# Reading a minibinder's interface with ImuA

The binder covers a patch of ImuA, a protein from Rhodobacterales, where an exposed strand edge runs beside a helix. Hydrophobic side chains fill the middle of the patch, and charged ones line its rim.

Target sequence: MLELWPDVYLTLGRVHEACGPSRRSLAIMIAQKTQGPIFWIVPQWGTDYLHADGMISFINPGRLTFLSPKRAEDILWCVEEVLRSGAVPLVVVDLPSLPALTPIRRLHLAAETGMSDGTSRPLGLLLTPGDGGAPGVESRWQLTASHQGPNNSWQLERIRSRTDAPRSWQLSLNPSGYELRPFRKGSKLYSGE

Starting binder, 63 residues: MKTKEEIREEYKKILEERLLDWYENIKGKFFTIDLTDDISAKVLGGETFLEIVMMVLKRLIKR

Modelled complex:
């Protein structure tokens, strides 16, 4: 398990989903908790890799390799091959639309192969539009900015997990680092308890 | 037209040239490599993970 913050875990060797307007920020926050190379798949017809370039300053850019396939059918194939290599601890893909179940099952199988053949337990991270909904993901997370001013604050939501109930947190970035707090008002209500 | 071996040799040459430029004059810049007609990579030259990155990129050109 990768621990991002107290009570916030990602199962290694699995494919997870991040959605919401700040999903690329969440990807960078996850990357900060990992070591080694990162592959980030951004389709050539997509414009969202420019936002990822703007976030490079939060991690060592020497970790990043961007892959830009021209054809839609190559997007998840690239992810699959990178996961299968077993050499890349984090693979991020910026998806313009929700994927089908069969490709996601192939990603999980590729990650299993990568773990058995390689030296890393890879994490696959699908960045999806809207409220997400990629079928077969291990967990689904949403990040939404709470403030636009000098305060860096977000709402983090675990929408779905194979192992854990839905739950929400307030996430803040302070000079000393990230601070995570359960949603005080209705936090148990949002966690589905 | 291009074989897998020809493509592999082409991008090795490109990386070596860009690593030399990076070492002498420019740090932290990404440069673009066309792996195939349909897939390109943007790679930061001269970084610690270059051998791993190249190994992974080879998987994408075996077509």
């Amino acid at each position: 398990m990768l621990e991002l913050w107290p009570d916030v875990y990602l199962t290694l060797g699995r494919v997870h989903e991040a959605c919401g307007p700040s999903r690329r920020s969440l990807a960078i926050m996850i990357a900060q908790k990992t070591q080694g190379p990162i592959f980030w798949i951004v389709p050539q017809w997509g414009t969202d890799y420019l936002h990822a370039d703007g976030m490079i300053s939060f991690i060592n850019p020497g970790r990043l390799t961007f892959l830009s396939p021209k054809r839609a059918e190559d997007i998840l194939w690239c992810v699959e091959e990178v996961l299968r290599s077993g050499a890349v601890p984090l693979v991020v893909v910026d998806l313009p639309s929700l994927p089908a179940l069969t490709p996601i099952r192939r990603l999980h199988l590729a990650a299993e192969t990568g773990m058995s053949d390689g030296t890393s337990r890879p994490l696959g991270l699908l960045l999806t539009p809207g409220d997400g909904g990629a079928p077969g993901v291990e967990s689904r997370w949403q990040l939404t900015a709470s403030h636009q001013g000098p305060n860096n604050s977000w709402q983090l939501e675990r929408i779905r997990s194979r192992t854990d109930a839905p739950r929400s947190w307030q996430l803040s970035l302070n000079p000393s680092g990230y601070e995570l707090r359960p949603f005080r008002k209705g936090s148990k209500l949002y966690s589905g308890e | 037209m291009k074989t897998k071996e020809e493509i592999r040799e082409e991008y090795k040459k490109i990386l070596e040239e860009r690593l030399l430029d990076w070492y002498e004059n420019i740090k932290g810049k990404f440069f673009t490599i066309d792996l195939t007609d349909d897939i390109s990579a943007k790679v930061l030259g001269g970084e610690t993970f270059l051998e791993i990155v190249m190994m992974v990129l080879k998987r994408l050109i075996k077509r």

The binder's second strand pairs with the target's Phe66 and Ser68, while its second helix lies across the target's Phe39, Trp77 and Glu81. All structures and binding outcomes here are computer predictions, not measurements. Each variant mutates the reference, meaning the best binder so far, and is compared with it.

## 1. Binder Asp38

When we mutate aspartate 38 to tyrosine, predicted binding declines sharply. This loop aspartate makes a backbone hydrogen bond with the target's Lys70 and a salt bridge with its Arg71, though it lies near the like-charged target Asp74. The variant has no reliable pose, so we can only infer that the ring fits poorly.

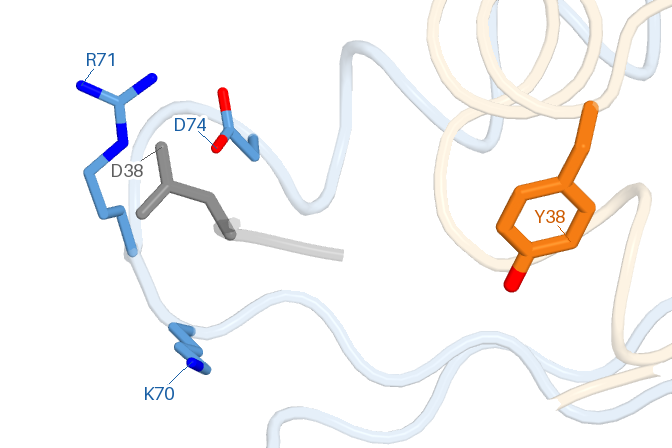
Aspartate 38 to tyrosine, overlaid on the reference pose near target Lys70, Arg71 and Asp74, with the old side chain gray, the new orange and target residues blue. Dashes in these pictures mark polar contacts in a single prediction; the discussion ignores those that don't recur across predictions.

## 2. Binder Asp38 and Glu47

The variant with aspartate 38 to lysine and glutamate 47 to leucine loses predicted affinity. Lysine would bring positive charge beside the target's Arg71, and leucine replaces a loop residue resting on the target's Gly62. The placement is uncertain, and either mutation could be responsible.

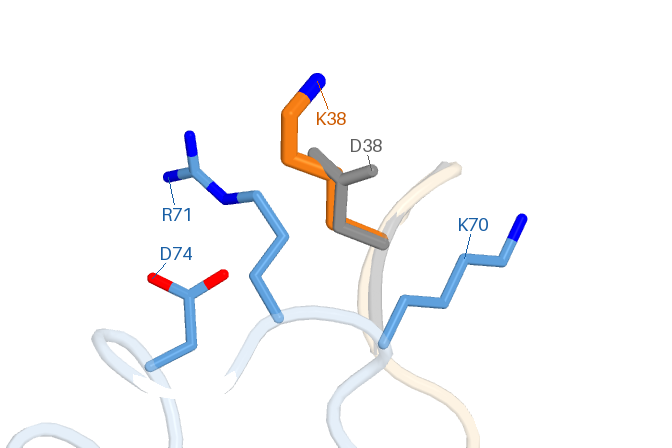
Aspartate 38 to lysine, with target Lys70, Arg71 and Asp74.

## 3. Binder Lys29

Set against the reference, lysine 29 to glutamate is predicted to bind tighter. Neither side chain at this loop position keeps contact with the target. Elsewhere, binder Ile52 gains the target's Pro37 and binder Val53 leaves its Thr65, which does not clearly explain the gain. Glu29 is carried forward.

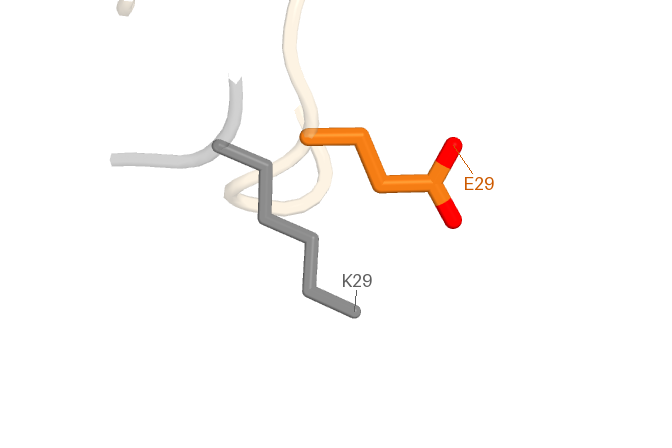
Lysine 29 to glutamate, with no target residue near enough to draw.

## 4. Binder Leu35

Here is how leucine 35 to tyrosine fares: it is expected to bind much worse. The leucine, on the first strand, only grazes the target's Leu67, and tyrosine makes no lasting contact. Binder Asp38 and Ile39 lose their packing on target Arg71 and Cys78, respectively, so the harm may be indirect.

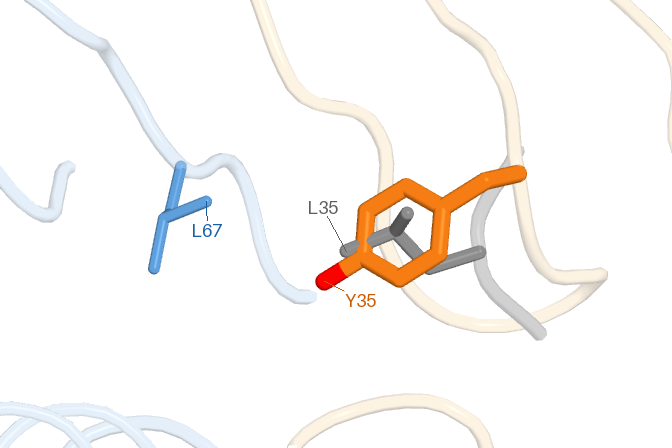
Leucine 35 to tyrosine, with target Leu67.

## 5. Binder Phe49 and Val53

Phenylalanine 49 to leucine with valine 53 to leucine is dropped, as modelled binding weakens. The loop phenylalanine lies against the target's Gly36, Pro37 and Arg63, and leucine gives up those contacts. In the helix, position 53 trades target Phe39 for Thr65. New hydrogen bonds from binder Thr48 to target Gly62 apparently do not compensate.

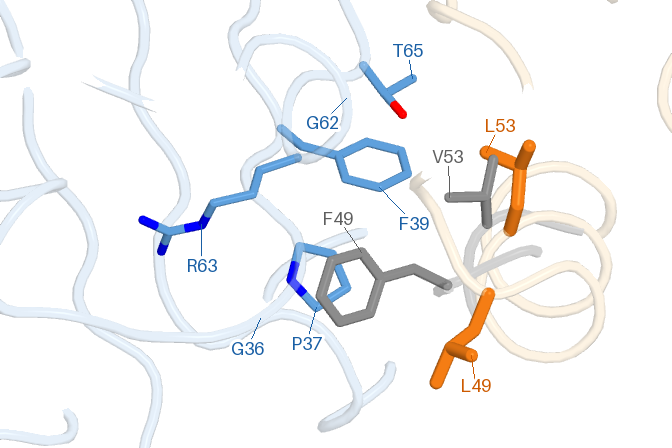
Phenylalanine 49 and valine 53 to leucine, with target Gly36, Pro37, Phe39, Gly62, Arg63 and Thr65.

## 6. Binder Phe49

When phenylalanine 49 to tyrosine is introduced alone, predicted binding holds steady. The ring still covers the target's Gly36, Pro37 and Arg63, and the hydroxyl brings no evident benefit. The reference stays.

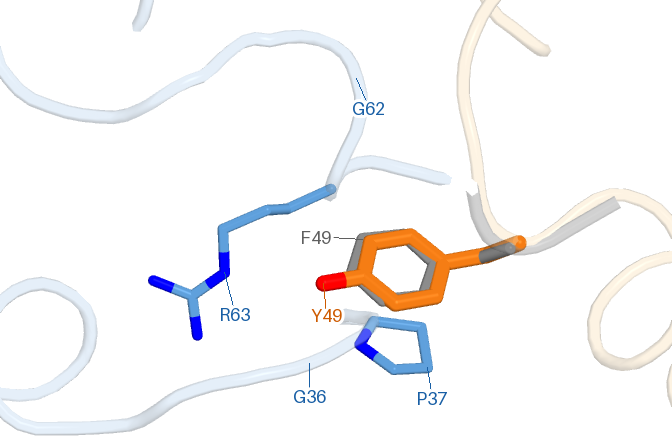
Phenylalanine 49 to tyrosine, with target Gly36, Pro37, Gly62 and Arg63.

## 7. Binder Asp38, Leu57 and Arg59

The variant combining aspartate 38 to tryptophan, leucine 57 to asparagine and arginine 59 to threonine loses much of its predicted affinity. It puts bulk beside the target's Arg71, makes a helix position near target Phe39 polar, and removes the arginine that pairs with target Glu81. No dependable pose emerges, and we cannot divide the blame.

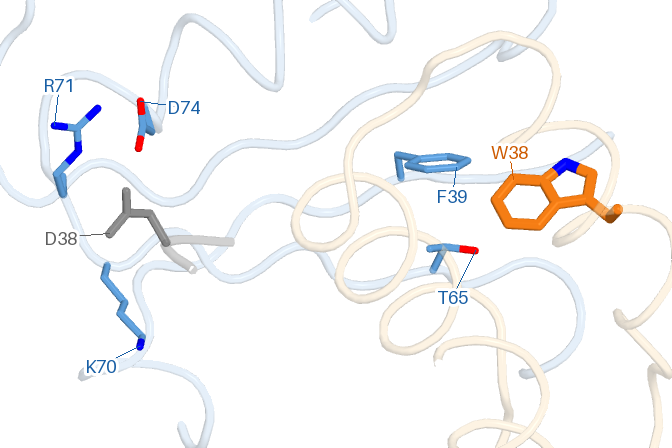
Aspartate 38 to tryptophan, overlaid on the reference pose, with target Phe39, Thr65, Lys70, Arg71 and Asp74.

## 8. Binder Asp38

Compared with the reference, aspartate 38 to phenylalanine is predicted to bind far more weakly. Aspartate sits against the target's Lys70 and Arg71, whereas the variant cannot be placed with confidence. Phenylalanine lacks tyrosine's hydroxyl yet fares similarly, suggesting that the ring itself suits this charged rim poorly.

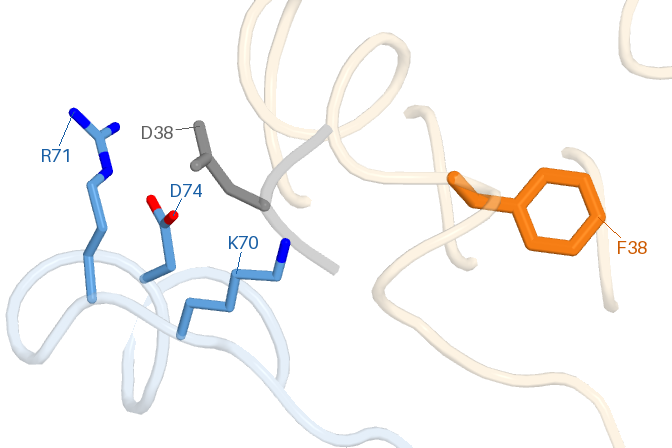
Aspartate 38 to phenylalanine, overlaid on the reference pose, with target Lys70, Arg71 and Asp74.

## 9. Binder Leu35 and Val56

For leucine 35 to phenylalanine with valine 56 to isoleucine, expected binding is about the same. Ile56 keeps the target's Phe39 and Val82 and also reaches Val88, while binder Phe35 loses the light touch on target Leu67. The packing lost in variant 4 goes here too, so it cannot alone explain that decline. Neither mutation is kept.

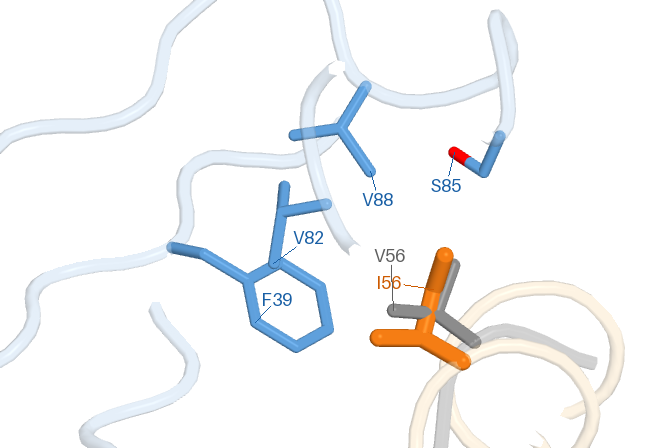
Valine 56 to isoleucine, with target Phe39, Val82, Ser85 and Val88.

## 10. Binder Asp38 and Thr48

Aspartate 38 to asparagine with threonine 48 to valine is kept, as modelled binding improves. Asparagine preserves the backbone bond to target Lys70 and the packing on Arg71, without placing negative charge near target Asp74. Loop position 48 has no stable contact before or after. Relief of repulsion is a plausible cause, but neither mutation is tested alone.

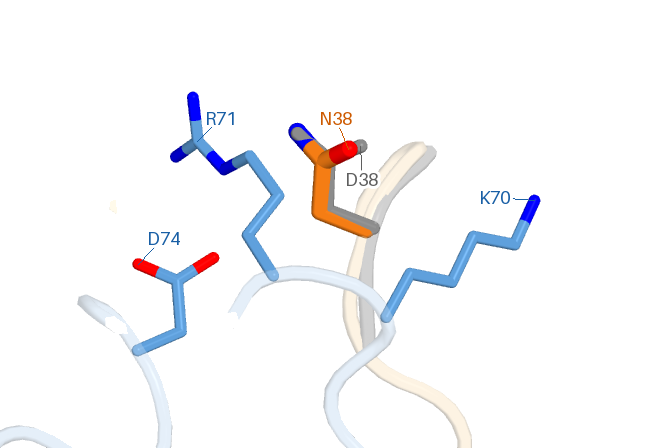
Aspartate 38 to asparagine, with target Lys70, Arg71 and Asp74.

## 11. Binder Gly28 and Leu60

When glycine 28 to aspartate and leucine 60 to alanine enter the reference, predicted binding falls steeply. From the helix, Leu60 nestles among the target's Leu67, Trp77, Cys78 and Glu81, a space alanine is probably too short to fill. Binder Gly28 has no steady contact, though replacing it could strain its loop. The variant's pose is unresolved.

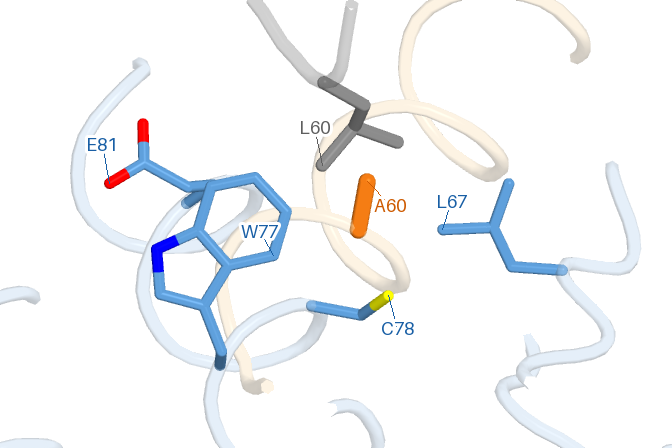
Leucine 60 to alanine, overlaid on the reference pose, with target Leu67, Trp77, Cys78 and Glu81.

## 12. Binder Asn38 and Val56

The variant with asparagine 38 to histidine and valine 56 to isoleucine suffers a large loss of predicted affinity. Histidine retains the contacts with target Lys70 and Arg71. Isoleucine exchanges target Val82 for Val88, and binder Leu44 stops packing on target Leu64 and Phe66. Since variant 9 tolerates Ile56, suspicion falls on another ring at 38, without proof.

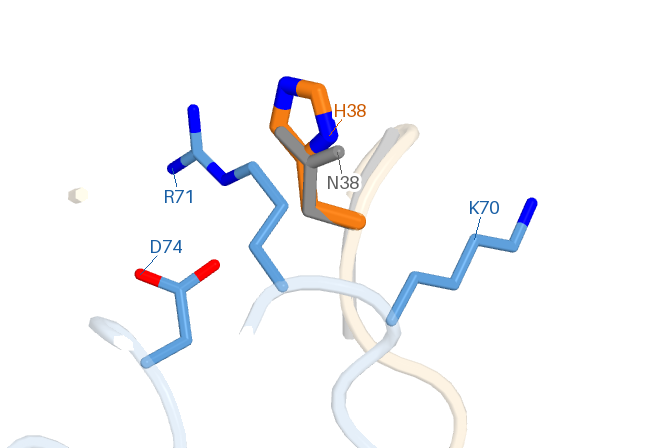
Asparagine 38 to histidine, with target Lys70, Arg71 and Asp74.

## 13. Binder Phe49, Met54 and Met55

Against the reference, phenylalanine 49 to tyrosine, methionine 54 to glutamate and methionine 55 to lysine together weaken computed binding. Tyrosine keeps the ring's contacts, as in variant 6, which points toward the new charges on the helix. Position 54 stays clear of the target, while Lys55 loses methionine's packing on target Ser85.

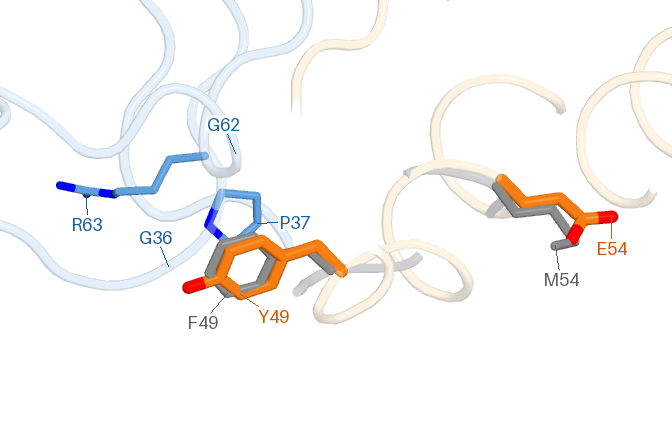
Phenylalanine 49 to tyrosine and methionine 54 to glutamate, with target Gly36, Pro37, Gly62 and Arg63.

## 14. Binder Leu44

With leucine 44 to glycine, the binder is expected to hold the target less well. The backbone hydrogen bond to target Leu64 survives, but the loop's side-chain packing on target Pro61, Leu64 and Phe66 disappears. Binder Phe30 and Lys42 pick up contacts there, apparently too little to replace the leucine.

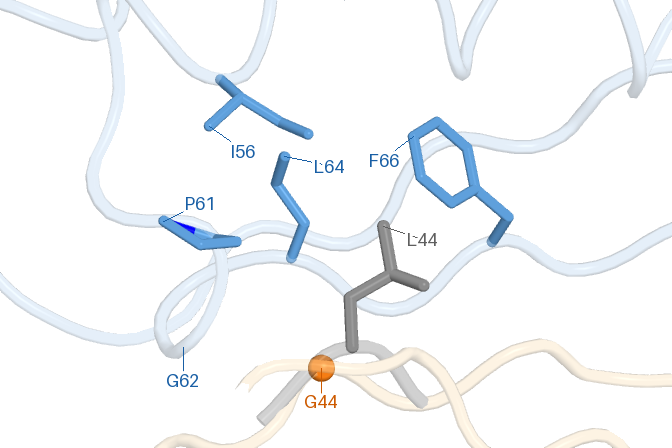
Leucine 44 to glycine, with target Ile56, Pro61, Gly62, Leu64 and Phe66.

## 15. Binder Phe49 and Leu60

Phenylalanine 49 to aspartate with leucine 60 to alanine is discarded, as modelled binding is far worse. The pair removes a ring from the target's Pro37 and a leucine from beside its Trp77, and no trustworthy pose remains. Ala60 is shared with variant 11, making it the likelier cause.

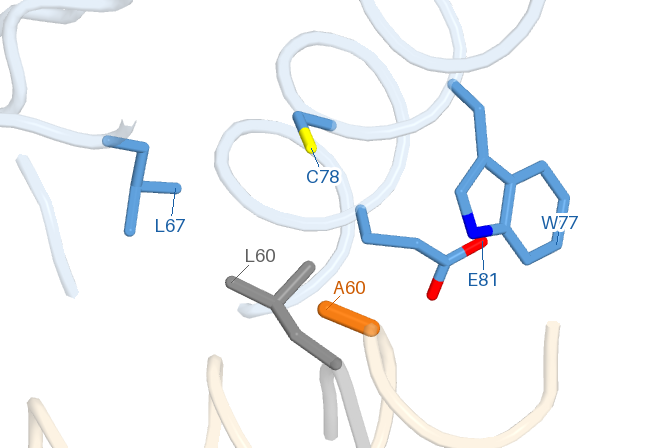
Leucine 60 to alanine, with target Leu67, Trp77, Cys78 and Glu81.

## 16. Binder Leu35 and Arg63

When we introduce leucine 35 to alanine and arginine 63 to phenylalanine, predicted binding declines. The binder's terminal arginine, although near the like-charged target Arg71, forms a salt bridge with target Asp74 and lies on Trp77. Phenylalanine does neither, which may explain the decline. However, Ala35 also leaves target Leu67, and binder Leu44 loses packing on target Leu64 and Phe66.

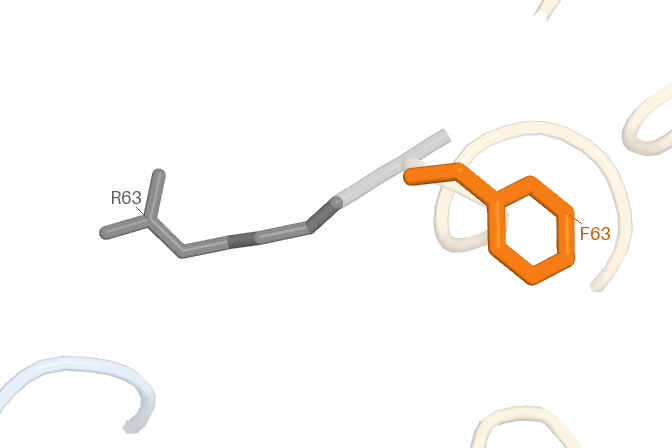
Arginine 63 to phenylalanine, with the old binder overlaid on the new pose and no target residue in range.

## 17. Binder Met55, Arg59 and Lys62

The variant with methionine 55 to glutamine, arginine 59 to asparagine and lysine 62 to leucine loses predicted affinity by a wide margin. Both basic helix residues form salt bridges with the target's Glu81, and neither replacement can. Packing on target Ser85 and Trp77 also fades. Leaving that glutamate without these partners is a plausible cause.

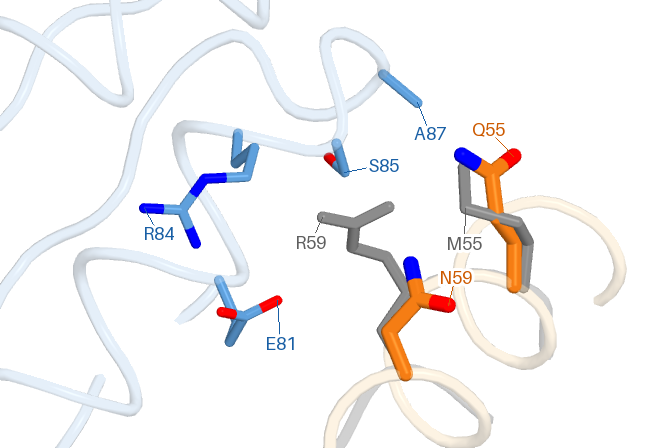
Arginine 59 to asparagine and methionine 55 to glutamine, with target Glu81, Arg84, Ser85 and Ala87.

## 18. Binder Glu47, Phe49 and Lys62

Relative to the reference, glutamate 47 to aspartate, phenylalanine 49 to aspartate and lysine 62 to glutamate together tighten predicted binding. Asp47 newly brushes the target's Asn60 and Gly62, Asp49 keeps only faint contact with its Pro37 and Gly62, and Glu62 gives up target Trp77 and Glu81. These contacts do not explain the gain, but they suggest that binder Phe49 and Lys62 are dispensable. All three mutations are carried forward.

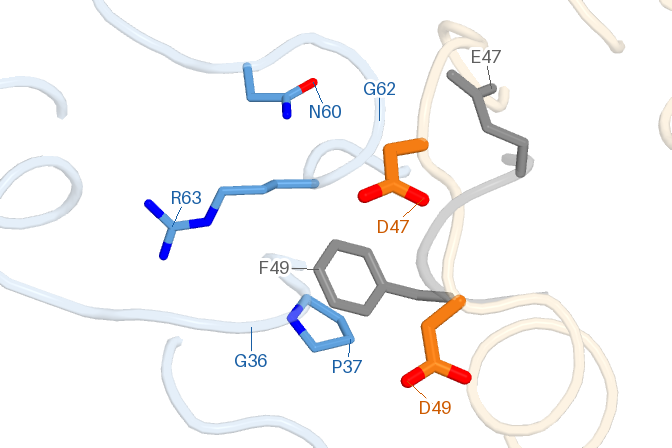
Phenylalanine 49 and glutamate 47 to aspartate, with target Gly36, Pro37, Asn60, Gly62 and Arg63.

## What ImuA wants from a binder

Variant 18 is the best design overall, with a confidently modelled interface and far better predicted binding than the start. It carries Glu29, Asn38, Asp47, Val48, Asp49 and Glu62.

Final binder: MKTKEEIREEYKKILEERLLDWYENIKGEFFTIDLTDNISAKVLGGDVDLEIVMMVLKRLIER

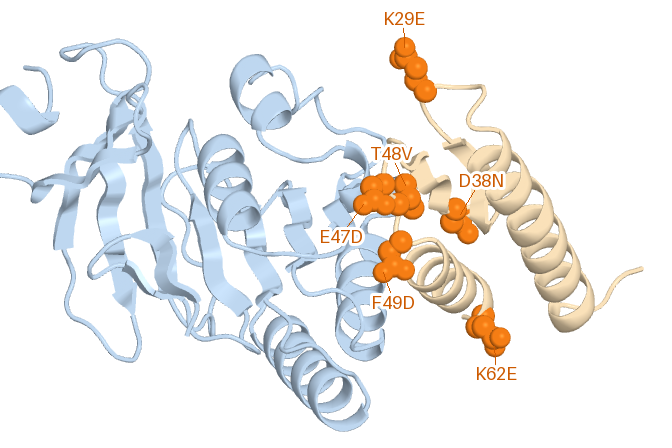
The final complex, with the target pale blue, the binder pale orange and side chains that differ from the start as orange spheres.

The predictions favor backbone pairing from binder positions 38, 40, 42 and 44 to the target's Lys70, Ser68, Phe66 and Leu64, respectively. They favor hydrophobic side chains alongside it: binder Leu44 on target Phe66, Ile39 and Leu60 against target Trp77 and Cys78, Val56 and Leu57 on target Phe39, and Met55 on target Ser85.

At the rim, the preferred design has a compact, neutral asparagine at 38, with binder Arg59 and Arg63 meeting the target's Glu81 and Asp74. It accommodates acidic residues at 29, 47, 49 and 62. The predictions argue against rings at 38, tyrosine at 35 and glycine at 44. On evidence from combined mutations only, they also discourage shortening Leu60 or replacing either arginine.